# Side-chain swaps in a minibinder against a DUF5069 protein

The target is a DUF5069 domain-containing protein from Verrucomicrobiota.

Target sequence: MPRVAGLRSPYDKSVGGLHHLGRMLDKIRLMQSGALPEHYHRNYGLSIGLDGQLCGFLGVAFADVAAQVAAGRADGDVAEWIFTTGLRPNRMQTLVWNEHSRKIGWNDRVAAFNAKVKTEPGWEHLTAITSFDLIEQSEEREPPAMKA

Starting binder sequence: SSVLPDAEEFSADDLRAVIAGLKTSPLDELKKLIKWFIYANTGEPPTDESVRATKDEALRLAEAILAAKEA

Predicted structure:
Amino acid sequence: MPRVAGLRSPYDKSVGGLHHLGRMLDKIRLMQSGALPEHYHRNYGLSIGLDGQLCGFLGVAFADVAAQVAAGRADGDVAEWIFTTGLRPNRMQTLVWNEHSRKIGWNDRVAAFNAKVKTEPGWEHLTAITSFDLIEQSEEREPPAMKA
Amino acid sequence: SSVLPDAEEFSADDLRAVIAGLKTSPLDELKKLIKWFIYANTGEPPTDESVRATKDEALRLAEAILAAKEA
């Protein structure tokens, strides 16, 4: 699958030191502009997925974050709104989120969803287990085993 | 997955911050984090017992790893 311009890796921590926050904001911008490809829509704001788990961790609603982005606010302003409205994670909380998030899909309730995705046409070459690594593999940030 | 990250990725100062946070955080703040973590990982509603067990295990693990780093 080709990379989507303006969509950061879930491993990116440039916003608030938190995995996925930058990517989630990118997805919201792309969806609101009509540029988010259709195959990304099933995970957009999904409660058990990365967006839903991150918003649950931060104590905010995904729709309210999306409203901040719709107001035209940059990453820093959206993050500051999140941290004043919900949780401003301390060092321990940040470490917990970052280690938890990179393991989503490993021996948890998301594992079956990710296994199902890998049975779909066009996705059968993917071998990664976690949601993060599955995303990296599908967006070709790691060498694809099937394309070599 | 434990509540605590892999020790190889954290400095002794990070581990001290985690231990201090587990011991001294306002109780309502700490409970919210641990409840979120349990539900995110298992899909099961957290209970007072599972929250306490998760906290105790996280603290035990952090202290053991820090002791190993300082040995």

Binding was never measured here, and every structure and outcome below is a computed prediction.

## Step 1: P5F and A40L

What happens when the binder's loop residue Pro5 becomes phenylalanine and its Ala40, in helix 2, becomes leucine?

Result: Predicted affinity is much lower. In the starting binder, Pro5 rests against target Glu99, while Ala40 grazes target Gln53, His100 and Arg109. The variant cannot be placed reliably, and neither swap can be blamed alone. The starting design remains the parent, the best so far and the basis for the next step.

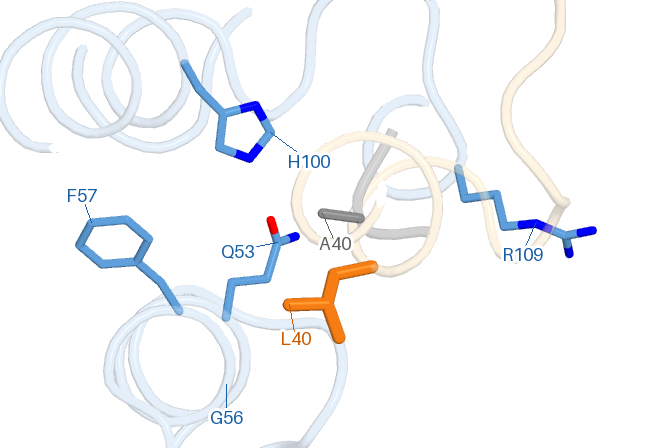
A40L, with the old side chain in gray, the new one in orange, and target residues including Gln53, His100 and Arg109 in blue. Dashes in these pictures mark polar contacts in a single prediction; the text counts only contacts that most of the models share.

## Step 2: A40F

How does phenylalanine fare at binder position 40, with Pro5 left alone?

Result: The calculation disfavors it. Alanine's light contacts give way to an uncertain binding arrangement, perhaps because a ring needs more room than target Gln53, His100 and Arg109 leave. The parent is kept.

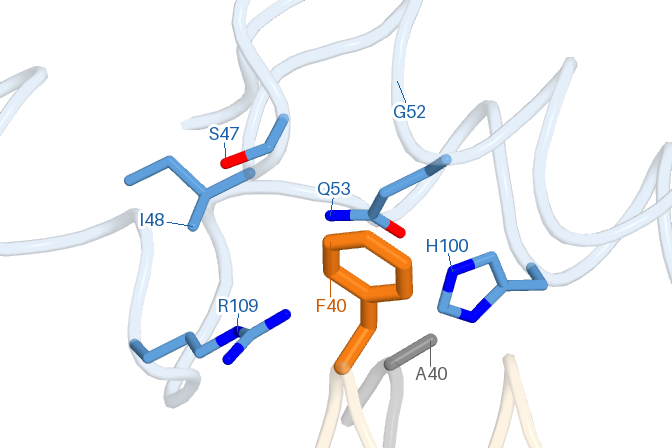
A40F overlaid on the parent's pose, near target Gln53, His100 and Arg109.

## Step 3: E9R

What follows from reversing the charge of Glu9, in the binder's opening loop?

Result: The swap is predicted to diminish binding. Glu9 lies near the similarly charged target Glu99 but forms a salt bridge with target Arg102. Arginine would reverse both relationships, and losing the bridge may be the cost, though there is no dependable model to check. The parent stands.

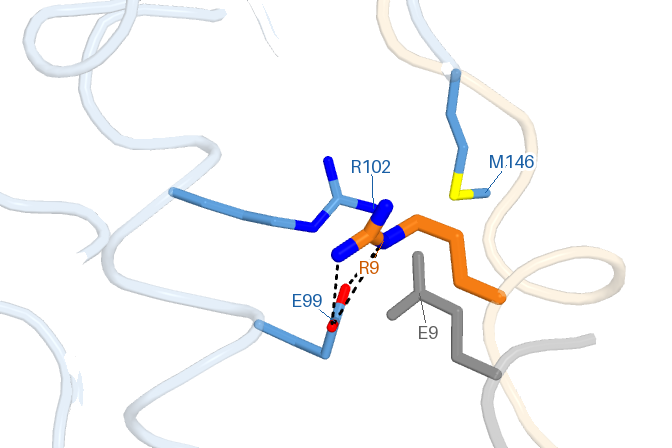
E9R with target Glu99, Arg102 and Met146.

## Step 4: G43W

How does the binder respond to tryptophan in place of Gly43, in the loop after helix 2?

Result: This is computed to be highly unfavorable. Gly43 only brushes target Arg109, and the variant has no well-defined placement. Tryptophan may crowd this edge of the site or restrict a loop that uses glycine's flexibility. The swap is dropped.

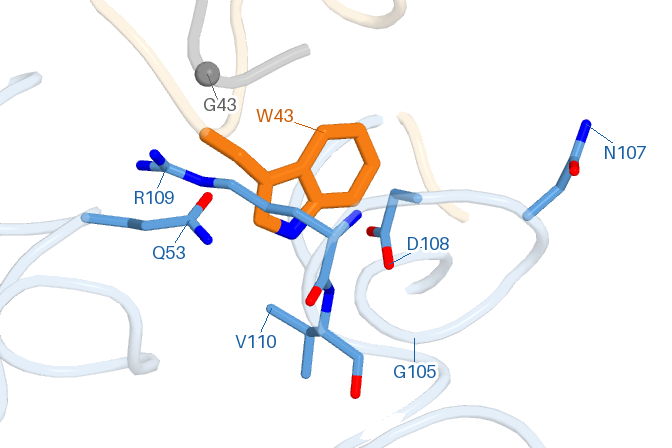
G43W overlaid on the parent's pose, near target Asp108, Arg109 and Val110.

## Step 5: D14E

What does lengthening Asp14 by one methylene do in the binder's first helix?

Result: Predicted affinity is much higher. Asp14 forms a salt bridge with target Arg91 and leans on target Leu95, whereas Glu14 retains only the leucine contact. The longer chain might sit more comfortably against that nonpolar side chain, but the contacts do not explain so large a gain. This variant becomes the parent.

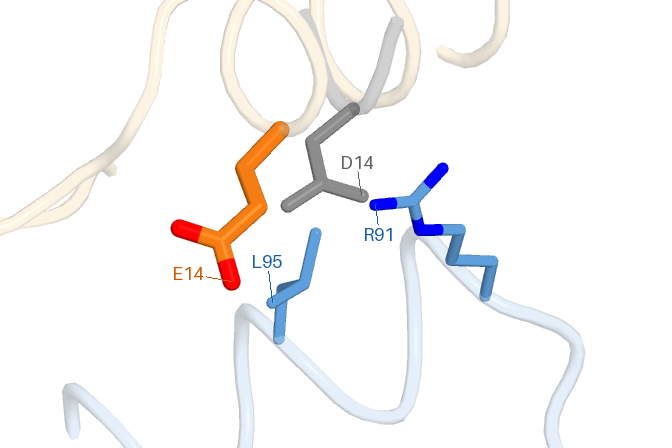
D14E with target Arg91 and Leu95.

## Step 6: A40F

With Glu14 in place, what does phenylalanine do at binder position 40?

Result: It is strongly disfavored by the calculation. In this parent, the backbone of Ala40 makes a hydrogen bond to target Arg109. Phenylalanine again leaves the complex uncertain, which suggests the ring is too bulky in either background. Alanine stays.

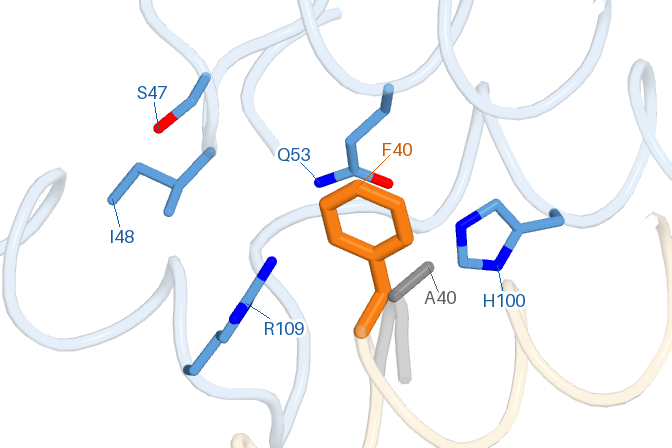
A40F among target Ile48, Gln53, His100 and Arg109.

## Step 7: D13K

What if Asp13, in binder helix 1, becomes a positively charged lysine?

Result: Binding is predicted to diminish sharply. Asp13 has only marginal contact with target Arg91, but charges act at a distance, so lysine may turn attraction into repulsion. The variant gives no trustworthy pose to confirm this, and the parent is retained.

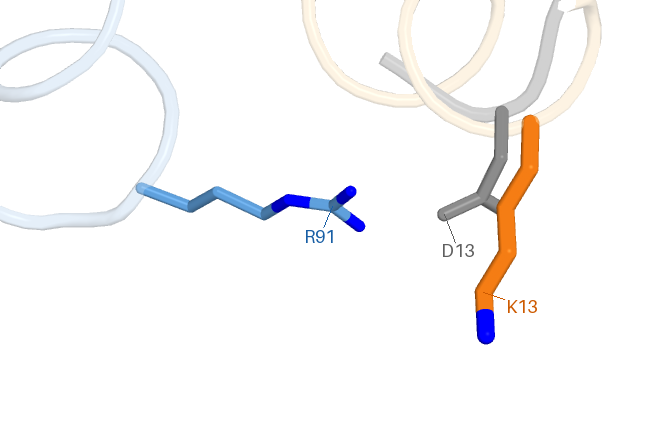
D13K overlaid on the parent's pose, beside target Arg91.

## Step 8: E9R and I34F

How does arginine at binder loop position 9 fare alongside phenylalanine at position 34 of helix 2?

Result: Together they are predicted to boost binding greatly. Ile34 has no consistent partner, while Phe34 reaches the hydrophobic target Val96. Arg9 gives up the salt bridge to target Arg102 and now sits near it as a like charge. Elsewhere, binder Pro5 gains contact with target Lys103, and binder Trp36 shifts its packing from target Gly56, Phe57 and Trp97 to Ile48 and Gln53.

Since E9R alone is disfavored in step 3, Phe34 is a plausible source of the gain, but that step has a different parent and I34F is never tested alone. Both swaps carry forward.

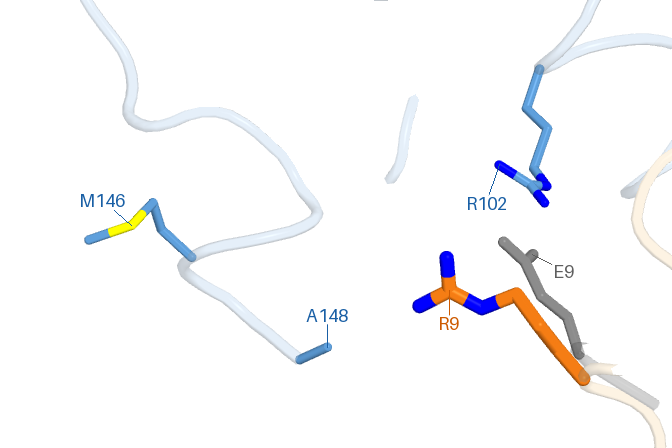
E9R with target Arg102, Met146 and Ala148.

## Step 9: F10D and E29K

What comes of changing the binder's loop residue Phe10 to aspartate and its helix 2 residue Glu29 to lysine?

Result: Predicted affinity is far lower. Phe10 lies against target Leu95 and Glu99, while Glu29 hardly reaches target Gln93. Aspartate would remove nonpolar surface and put an acid beside an acid, a likely penalty, although the swaps are not separated and the variant's placement is unclear. Neither is kept.

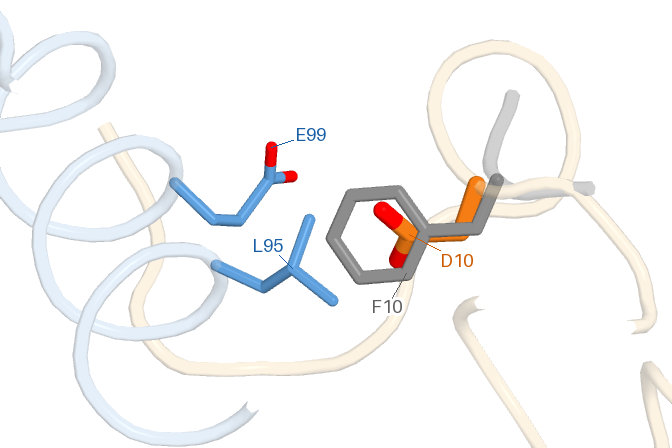
F10D overlaid on the parent's pose, with target Leu95 and Glu99.

## Step 10: L4Y and W36T

What is the effect of tyrosine at binder loop position 4 combined with threonine at position 36 of helix 2?

Result: The pair is computed to be very unfavorable. Leu4 nestles against target Val96 and Glu99, and Trp36 against target Ile48 and Gln53. Threonine cannot cover the area of an indole ring, and tyrosine may fit poorly in leucine's place. Either could account for the unresolved complex, and both are discarded.

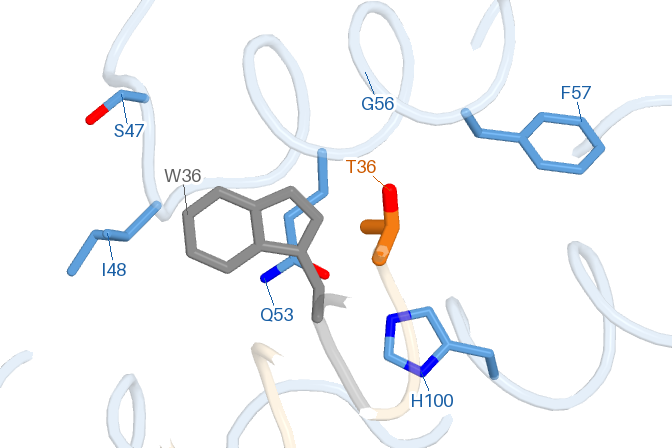
W36T with target residues including Ile48, Gln53 and Phe57.

## Step 11: F10M

How does methionine compare with phenylalanine at binder position 10?

Result: The calculation strongly disfavors it, and no reliable complex emerges. Methionine is nonpolar but flexible, so the contact with target Leu95 and Glu99 may depend on a flat, rigid ring as well as on hydrophobicity. Phe10 stays.

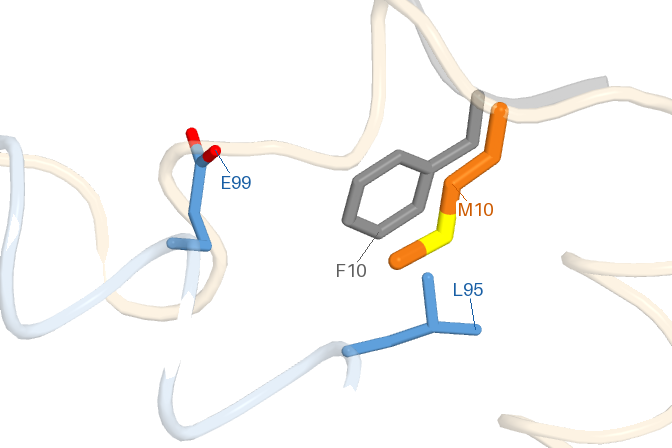
F10M overlaid on the parent's pose, with target Leu95 and Glu99.

## Step 12: G43Q

What does glutamine do in place of the binder's loop residue Gly43?

Result: Predicted affinity is lower. Glycine's faint contact with target Arg109 disappears, and glutamine finds no lasting partner. Binder Trp36 gains contact with target Ser47, and binder Tyr39 with target Arg109, so the contacts do not readily explain the decline. Taken with G43W, it suggests a loop that prefers glycine. The parent is unchanged.

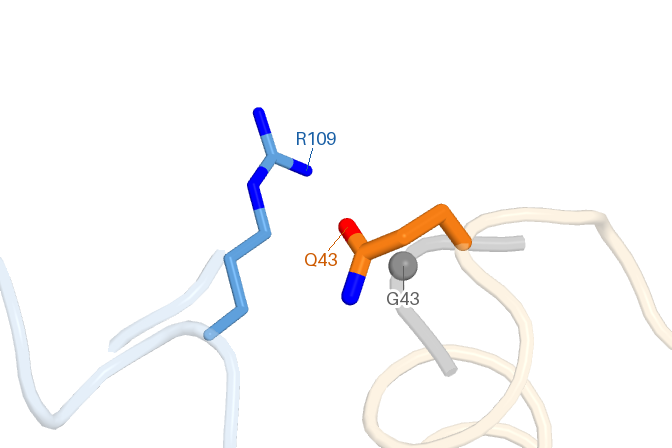
G43Q beside target Arg109.

## Step 13: L4N

What happens when Leu4, in the binder's opening loop, becomes asparagine?

Result: This is predicted to diminish binding severely. Asparagine is close to leucine in size, but its polar amide is probably a poor partner for target Val96 and the aliphatic part of target Glu99. The variant cannot be positioned with confidence and is set aside.

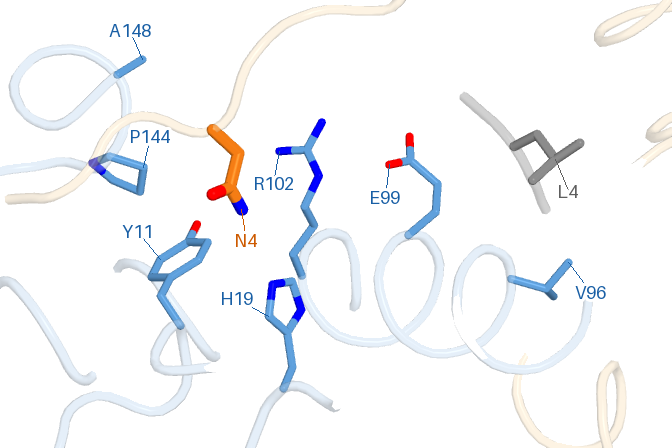
L4N overlaid on the parent's pose, near target Val96, Glu99 and Arg102.

## Step 14: F37L

How does leucine fare in place of Phe37, in binder helix 2?

Result: The swap is computed to be unfavorable. Phe37 only skims target His100 in the parent, whereas Leu37 settles against it. Closer contact evidently does not guarantee a better prediction, and the loss goes unexplained. Phe37 is retained.

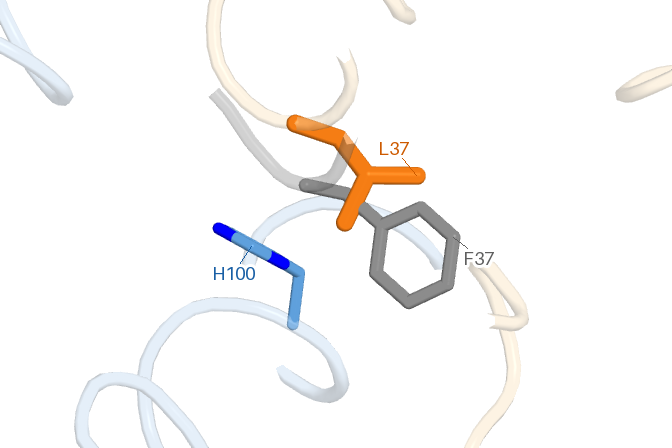
F37L beside target His100.

## Step 15: A40V

What does valine do at position 40 of the binder's second helix?

Result: Predicted affinity is higher. Like Ala40, Val40 touches target Asp108 and shares a backbone-to-backbone hydrogen bond with target Arg109, but it also reaches target Val110. A small branched side chain seems to add nonpolar contact where phenylalanine is too large. This variant becomes the parent.

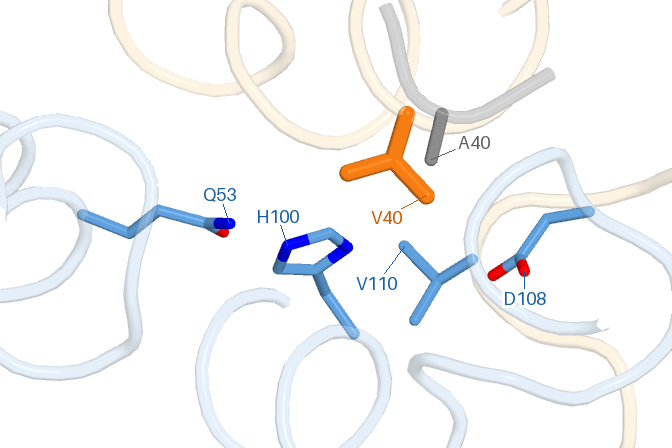
A40V with target Gln53, His100, Asp108 and Val110.

## Step 16: R9G and E14D

What if the binder's loop residue Arg9 becomes glycine while Glu14 in helix 1 returns to aspartate?

Result: Predicted affinity is essentially unchanged. Gly9 has no persistent target contact, which removes the like-charge pairing with target Arg102. Asp14 regains its salt bridge to target Arg91 and still meets target Leu95. Given step 5, a benefit at position 9 may offset a cost at 14, though neither is isolated here. The parent keeps Arg9 and Glu14.

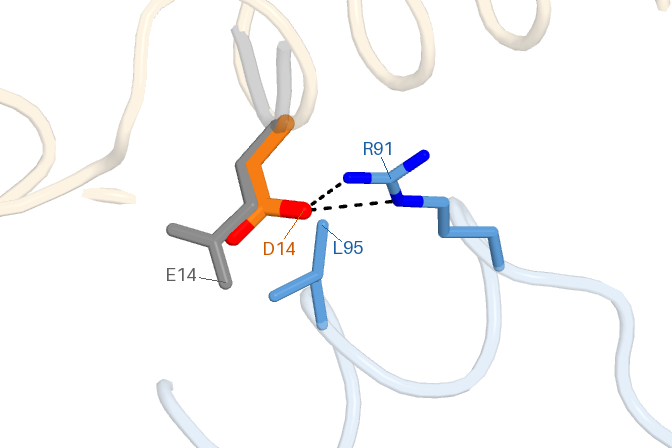
E14D with target Arg91 and Leu95.

## Step 17: R9Y

How does tyrosine fare at binder position 9?

Result: It is heavily disfavored by the calculation. Tyrosine removes the positive charge near target Arg102, yet the binding arrangement becomes uncertain. Charge alone therefore does not explain this position, and the ring may simply fit badly. The swap is dropped.

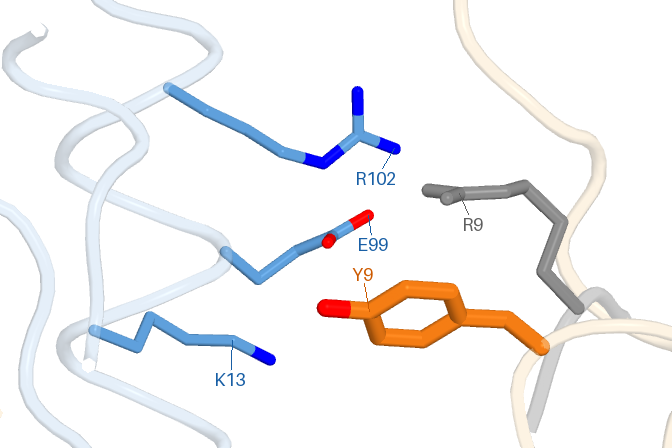
R9Y overlaid on the parent's pose, with target Lys13, Glu99 and Arg102.

## Step 18: L33N

What follows when Leu33, in binder helix 2, becomes asparagine?

Result: Binding is predicted to diminish greatly. Leu33 sits among target Phe57, Met92, Gln93 and Val96, a largely hydrophobic patch. Burying an amide there would probably cost hydrogen bonds to water with little in return. The variant lacks a dependable pose, and the parent stands.

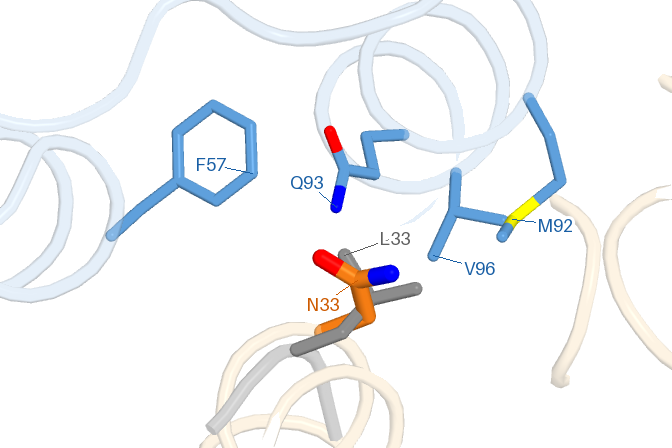
L33N overlaid on the parent's pose, among target Phe57, Met92, Gln93 and Val96.

## The design with E9R, D14E, I34F and A40V

The best design overall comes from step 15, and its predicted affinity is much higher than that of the start.

Final sequence: SSVLPDAERFSADELRAVIAGLKTSPLDELKKLFKWFIYVNTGEPPTDESVRATKDEALRLAEAILAAKEA

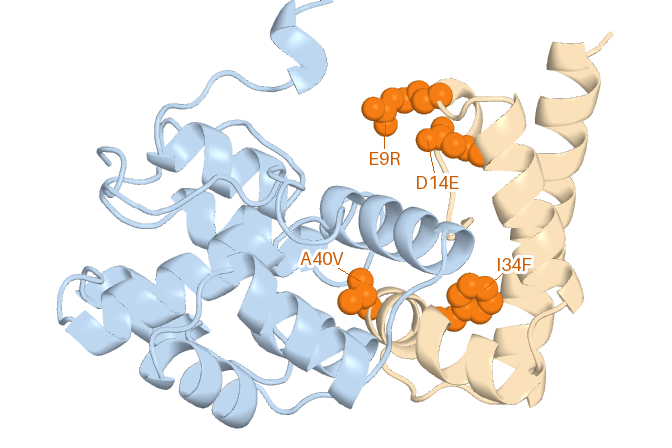
The whole final complex, with the target in pale blue, the binder in pale orange and the side chains that differ from the start as orange spheres.

## What this target wants from a binder

The predictions favor nonpolar coverage of the target's helical residues Met92, Leu95 and Val96. In the confidently modelled final complex, binder Leu4, Phe10, Val18, Leu22, Leu33 and Phe34 supply it. Single swaps most clearly support leucine at 4 and 33 and phenylalanine at 10. Binder Trp36 extends the interface to target Ile48 and Gln53, while position 40 does best with a compact valine that meets target Val110 and preserves the backbone hydrogen bond to target Arg109.

Charge is a less dependable guide. Binder Asp6 forms modelled salt bridges with target Arg102 and Lys103, yet glutamate is favored at binder position 14 despite losing one.

On the binder, the predictions favor keeping Asp13, Phe37 and Gly43, and avoiding asparagine at 4 or 33, loss of the ring at 10, tyrosine at 9 and phenylalanine at 40.